The target is the HicB-like antitoxin of toxin-antitoxin system domain-containing protein from the Microgenomates group, possibly a single domain of it.

Target sequence: MIPNFYLSGVAIVLRTYDKTPWGEIMYNIAMAKKVRKNVLNYRVIIEKERYDDGSIVYSASCPTLGVFDYGDSIEEVQTSIKDGIESAIEFLTEQGREIPTDIPEESIVTFTEVKIPPKSVNLIAA

Starting nanobody, numbered sequentially along the chain: EVQLQASGGGLVQAGGSLRLSCAASGRTYRITIMAWFRQAPGKEREFVTAIISFDGSTSYTDSVKGRFTISRDNAKNTVYLEMNSLKPEDTAVYYCATVFGGFEGTIELLGAYKYWGQGTQVTVSS

Here is the predicted structure of the unmutated complex.
């Protein structure tokens, strides 16, 4: 029997055999839960945008807060959108307004493949 | 590192129309929100309208809804303000403004904008 242990919304499922010490498992689950207790989570959507002059820009958006930014690289825009999110939270706090958040375990983002209908081939955006 | 140039102001009779332009240069691909503010003599600078680069959505102050239209060119570096049915109360210096990184919750606030154009005078005579 492999025991399963769930402590928070970001669950680390550790499957162990009888030979694995329970103390190590409990410690790791507790540390994961502790790290997650002091953060808010927001989904961020990053898209690569190509302009007519060949330049590339990365957009980032946080739909939950209505925060968005652009950057020259994924790393730059990840940093700037985080700063924007933090600033938005500070503003909402100063206004005494509710701060919405995301719950990562309640969301899934996927890409779904579909076959191109024969009549659609020439209508697909480049 | 964005420079804004507002133009198109002038003298017009009540009921007339004007089109203002705001041309951006520099790091224009980073622009997230383009806004128009106005300042009548002896008054605080106030929000008029804005357009969000990310999704093209627009916002208008109540006093100009249905009369003013904000739009942008295909290259997204020039923004226009079509002003119709002008009233003497619309007399002001009009400023365009922008920012990198955007938050929908502060779109109408002066403090949200970092880059400002020189104003263009609009005078509406009765």
């Amino acid at each position: 029997m492999i025991p399963n242990f769930y402590l928070s919304g970001v669950a680390i499922v550790l499957r162990t055999y009888d030979k694995t010490p329970w103390g190590e498992i409990m410690y790791n689950i507790a540390m994961a839960k502790k790290v997650r207790k002091n953060v808010l989570n927001y989904r961020v959507i990053i898209e690569k945008e190509r302009y007519d002059d060949g330049s590339i820009v990365y957009s980032a958006s946080c739909p939950t807060l209505g925060v968005f930014d652009y950057g020259d690289s994924i790393e730059e825009v990840q940093t700037s959108i985080k700063d924007g999110i933090e600033s938005a939270i500070e503003f909402l706090t100063e206004q005494g307004r509710e701060i919405p958040t995301d719950i990562p375990e309640e969301s899934i983002v996927t890409f779904t493949e579909v076959k191109i209908p024969p009549k659609s081939v020439n209508l697909i955006a480049a | 590192e964005v420079q804004l140039q507002a133009s198109g102001g002038g003298l017009v009779q009540a009921g007339g129309s004007l089109r203002l332009s705001c041309a951006a240069s520099g790091r224009t691909y980073r622009i997230t929100i383009m806004a128009w503010f106005r300042q009548a003599p002896g008054k605080e600078r106030e929000f008029v309208t804005a357009i969000i680069s990310f999704d093209g959505s627009t916002s208008y102050t109540d006093s100009v809804k249905g009369r003013f239209t904000i739009s942008r060119d295909n290259a997204k570096n020039t923004v226009y303000l079509e002003m119709n049915s002008l009233k003497p109360e619309d007399t002001a210096v009009y400023y365009c403004a922008t920012v990198f990184g955007g938050f929908e919750g502060t779109i109408e606030l002066l403090g949200a904008y970092k880059y400002w154009g020189q104003g263009t005078q609009v005078t509406v005579s009765s």

Nothing here is measured in a lab: every structure and outcome is computed.

The first trial replaces I with L at position 52 in the binder's CDR2, where I52 rests against the target's F68. Does the binder bind better? No, it is predicted to bind worse. L52 still meets F68, and the binder's R30 gains a salt bridge to the target's D69, so the contacts do not explain the drop. Perhaps the branching of isoleucine fits the ring better. The starting design remains the template, the best design so far, on which each trial builds.

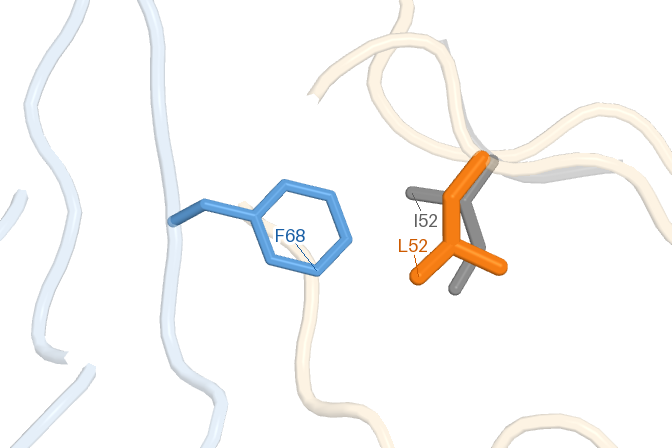
I to L at position 52 beside the target's F68, with the old side chain gray, the new one orange and the target blue. Each close-up shows one of several predicted models, with close polar atoms joined by dashes; only those that persist from model to model count as bonds in the text.

Suppose we make I to T at position 52, at the same contact with F68. Would we be ordering a better binder or a worse one? Far worse, says the prediction, which finds no reliable bound arrangement. Threonine branches as isoleucine does but is smaller and polar, so the aromatic ring probably needs a more hydrophobic partner. I52 stays.

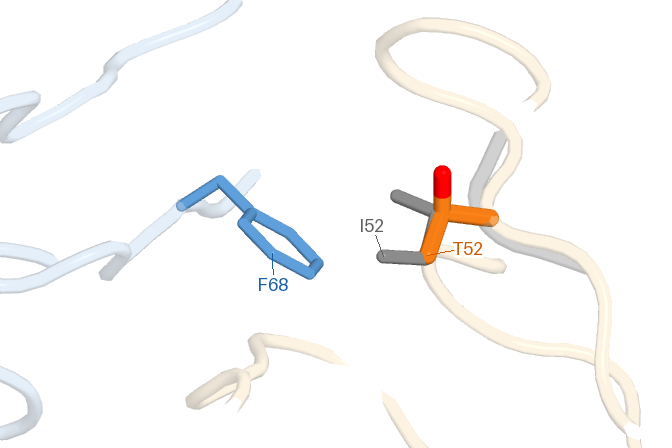
I to T at position 52, with the target's F68.

In CDR1, the binder's Y29 lies against the target's V57 and D72, hydrogen bonding to the latter. Is Y to R at position 29 an upgrade or a downgrade? A predicted upgrade. R29 trades those partners for the target's Y51, which it leans on, and D53, with which it forms a salt bridge. A long, positive side chain seems to suit this pairing of a ring and an acid. The variant becomes the template.

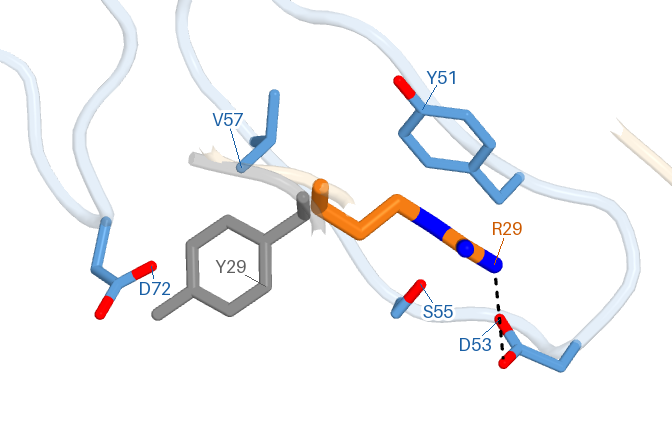
Y to R at position 29, with the target's Y51, D53, V57 and D72.

Does I to W at position 52, again facing the target's F68, tend to improve binding or spoil it? In the model, it spoils it. W52 reaches F68, but the binder's I33 loses touch with that ring. The bulky indole may crowd a spot that several side chains share, and we keep I52.

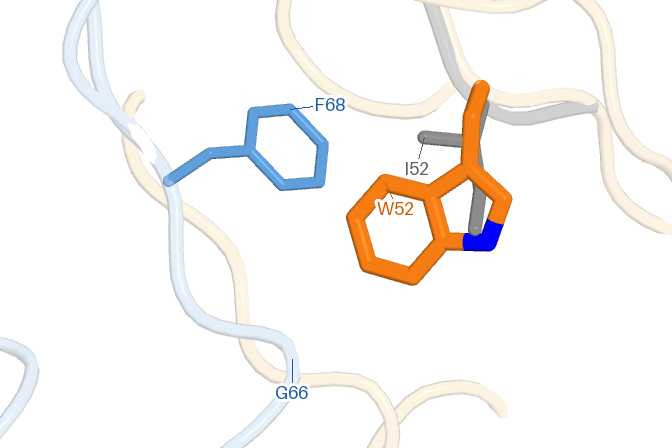
I to W at position 52, with the target's G66 and F68.

Now take three replacements together: I to W at position 33, G to K at position 101 and G to K at position 105. I33 touches the target's F68, while in CDR3, G101 makes a backbone hydrogen bond to its D69 and G105 grazes its F91. Do they help or hurt? They hurt predicted binding. K101 meets the target's S80 and forms a salt bridge with its D83, but K105 sits near the like charge of its R97. At F68, W33 keeps contact and the binder's E104 gains it, while I52 loses it. Repulsion or crowding could be responsible, though we cannot separate them. None of the three is kept.

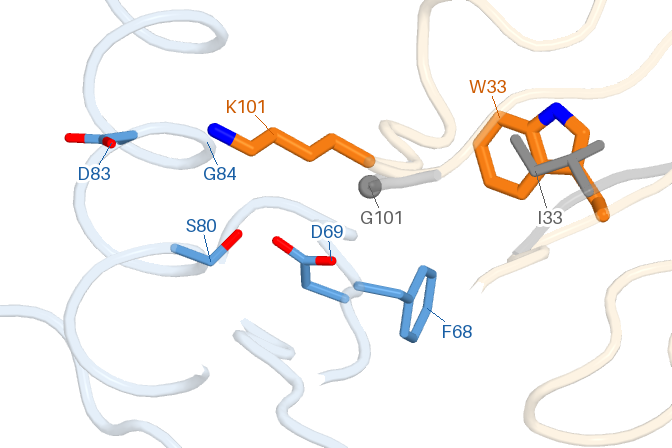
G to K at position 101 and I to W at position 33, with the target's F68, D69, S80 and D83.

Could G to R at position 101, alone, cost the binder some grip, given that glycine's backbone bond to the target's D69? No, the modelled grip tightens. R101 lies along the target's D69, D83 and G84, forms salt bridges with both aspartates, and hydrogen bonds to S80, including its backbone. The binder's T32 also picks up D69, and its E104 picks up F68. Arginine probably fills an acidic, polar site that glycine leaves empty. R101 joins the template.

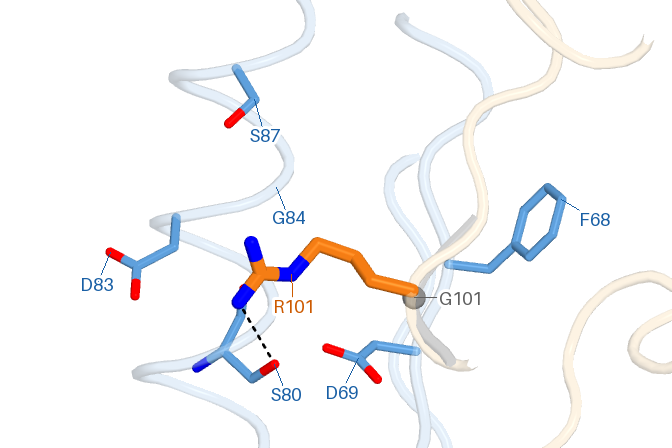
G to R at position 101, with the target's D69, S80, D83 and G84.

The binder's F103 nestles among the target's V67, A88, F91 and L92. Does F to L at position 103 make it bind better? No, predicted binding falls sharply, and no dependable complex emerges. Leucine is hydrophobic too, so the likely shortfall is the size and flat shape of the ring. F103 stays.

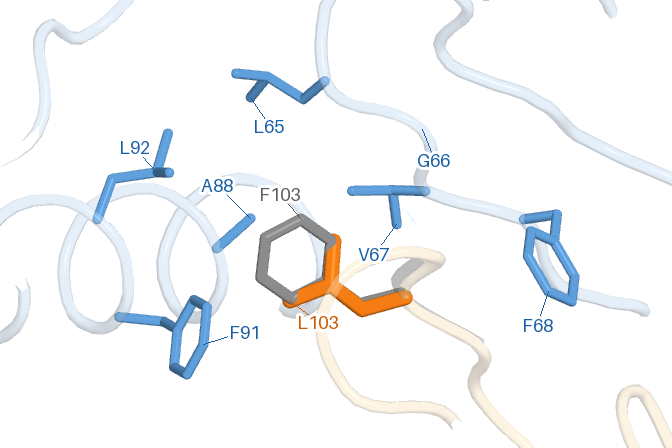
F to L at position 103, with the target's V67, A88, F91 and L92.

Consider R to L at position 29, where the arginine touches the target's Y51 and pairs with its D53. Is this a better or worse candidate to order than the template? Worse, as computed. L29 keeps the contact with Y51 but cannot form the salt bridge. Since tyrosine also trails arginine here, the charge probably matters, and R29 is retained.

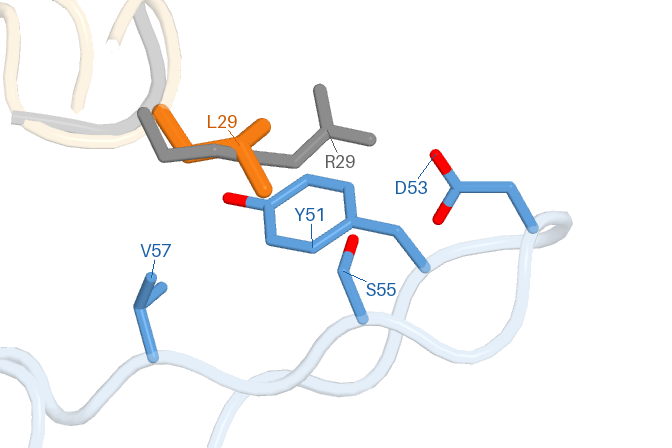
R to L at position 29, with the target's Y51 and D53.

The next trial combines F to Y at position 100, F to T at position 103 and G to Y at position 105. F100 brushes the target's F68 and D69, F103 occupies the hydrophobic site around V67 and L92, and G105 only skims F91. Upgrade or downgrade? A large predicted downgrade, with no trustworthy placement on the target. Losing the F103 ring is a plausible cause, since leucine alone does so poorly there, but the two tyrosines may contribute. The template is unchanged.

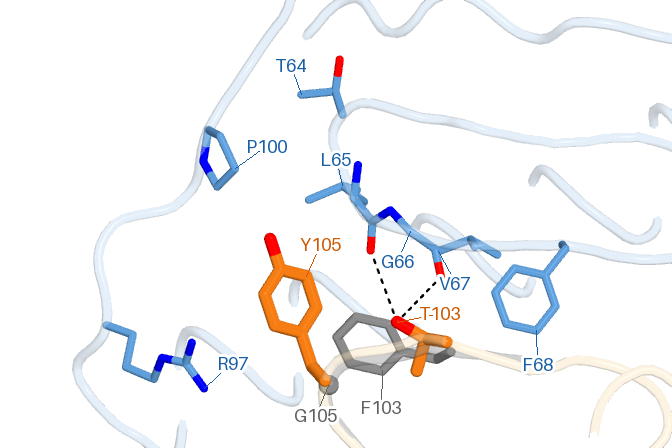
F to T at position 103 and G to Y at position 105, with target residues including L65, V67, F68 and R97.

The binder's T32 sits against the target's F68, D69 and Y70. Would T to S at position 32 improve binding or spoil it? It seems to do neither in the prediction. S32 only just reaches those residues, while the binder's F54 gains a backbone hydrogen bond to the target's Y70. Either the lost methyl group matters little or the new bond compensates. We carry on with T32.

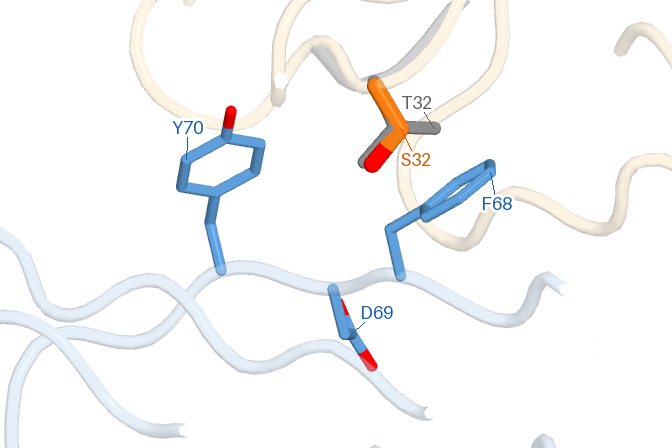
T to S at position 32, with the target's F68, D69 and Y70.

What about reversing a charge, with R to E at position 27? In the current template, R27 has only a glancing contact with the target's D72. Does the reversal help or hurt? Neither, by the calculation. E27 finds no lasting partner, the binder's F54 picks up the target's S59, and its R30 leaves the target's G71. Position 27 is probably too peripheral for its charge to count for much. R27 remains.

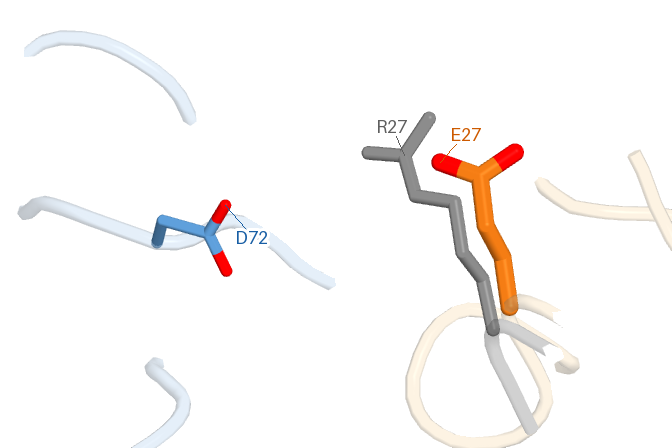
R to E at position 27, with the target's D72.

Take I to E at position 52, G to V at position 102 and E to G at position 104. I52 touches the target's F68, G102 pairs backbone to backbone with F68, and E104 does the same with G66 while lying against both residues. Could these cost the binder its grip? Yes, the predicted grip loosens greatly, leaving no convincing bound structure. A charge at position 52 may be unwelcome beside the ring, and glycine at 104 may slacken the paired backbone, but no replacement is tested alone here. All three are dropped.

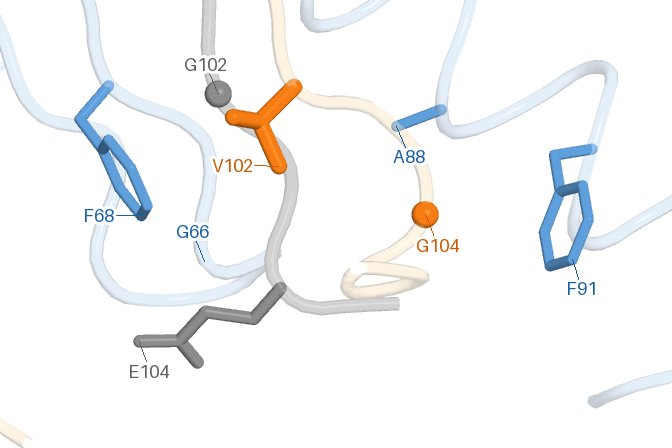
E to G at position 104 and G to V at position 102, laid onto the template's pose, with the target's G66, F68, A88 and F91.

Now make G to I at position 102, E to V at position 104 and G to E at position 105. The first two positions hold the backbone bonds to the target's F68 and G66, and G105 lightly touches its F91. Does the binder bind better? Yes, predicted binding goes up. Both backbone bonds survive, I102 adds packing against F68, V104 still covers G66 and F68, and E105 forms a salt bridge with the target's R97. The binder's F103 also reaches the target's L65, although T32 leaves F68 and R101 loses both salt bridges. Isoleucine and valine favor an extended backbone, which may steady the pairing, and glutamate complements R97. The credit belongs to the set, and all three enter the template.

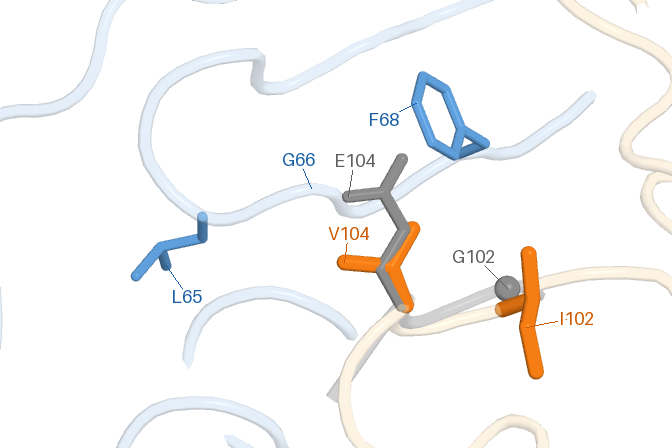
E to V at position 104 and G to I at position 102, with the target's L65, G66 and F68.

The binder's F100 makes only faint contact with the target's F68, D69 and Y70. If we order F to R at position 100, should we expect better binding or worse? Neither; it is predicted to be about the same. R100 forms salt bridges with the target's D69 and E76, rests on Y70 and hydrogen bonds to S80, and the binder's T32 regains F68. However, the binder's R30 loses its bond to the target's Y70 backbone and its contact with G71, and its L109 leaves the target's F91. The gains and losses may simply cancel. F100 stays.

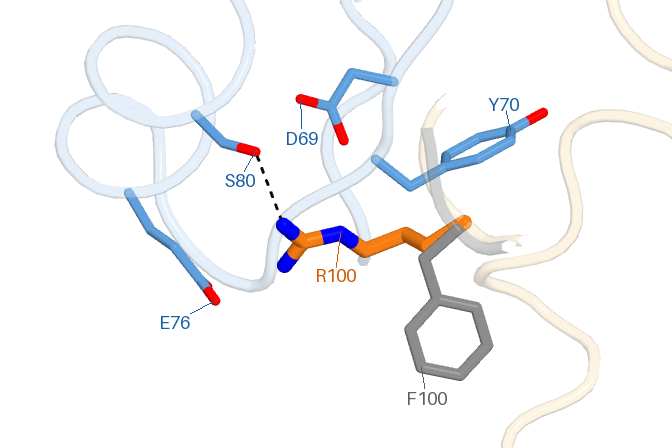
F to R at position 100, with the target's D69, Y70, E76 and S80.

Is L to A at position 110, where the binder's leucine has no persistent target contact, an upgrade or a downgrade? The prediction is a sideways move. A110 has no such contact either, so trimming this side chain probably leaves the interface undisturbed. We keep L110.

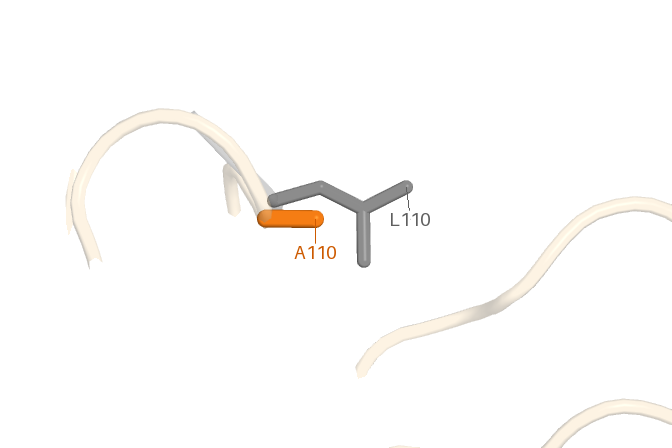
L to A at position 110, with no target residue near enough to be drawn.

The best design therefore carries R29, R101, I102, V104 and E105. It is predicted to bind far better than the starting nanobody, and its interface is modelled with confidence.

Final sequence: EVQLQASGGGLVQAGGSLRLSCAASGRTRRITIMAWFRQAPGKEREFVTAIISFDGSTSYTDSVKGRFTISRDNAKNTVYLEMNSLKPEDTAVYYCATVFRIFVETIELLGAYKYWGQGTQVTVSS

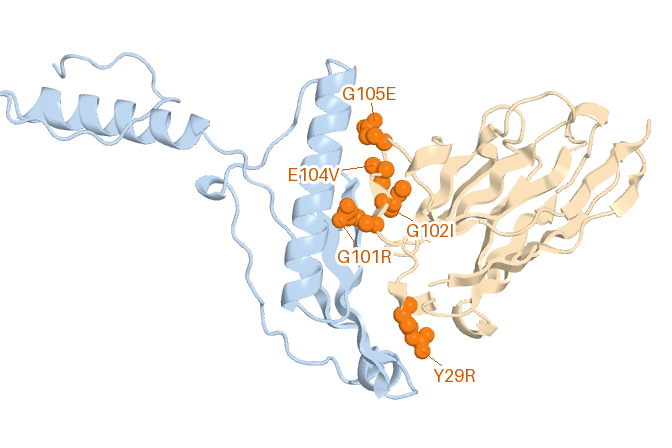
The final complex, with the target pale blue, the binder pale orange and the side chains that differ from the start as orange spheres.

So what does this target want from a binder? The predictions favor a CDR3 that pairs its backbone with the target's strand at G66 and F68, with F103 reaching among the target's L65, V67, A88, F91 and L92. The binder's T106 and L109 add cover over F91. I102 and V104 suit the paired stretch, though they are supported only as a set with E105. The target's F68 draws hydrophobic partners, including the binder's F54 and I52, and isoleucine beats every alternative tried at position 52.

Around that core, the predictions favor complementary polar side chains: the binder's R29 at the target's Y51 and D53, R101 by its D69, S80 and D83, and E105 opposite its R97. The binder's R30, never varied, pairs with the target's D72 and E76. The single replacements at binder positions 27, 32, 100 and 110 change little, even where they add salt bridges. The predictions argue against shrinking F103, against reshaping, enlarging or adding polarity to I52, against removing the charge at position 29 and, more tentatively, against placing a positive charge beside the target's R97.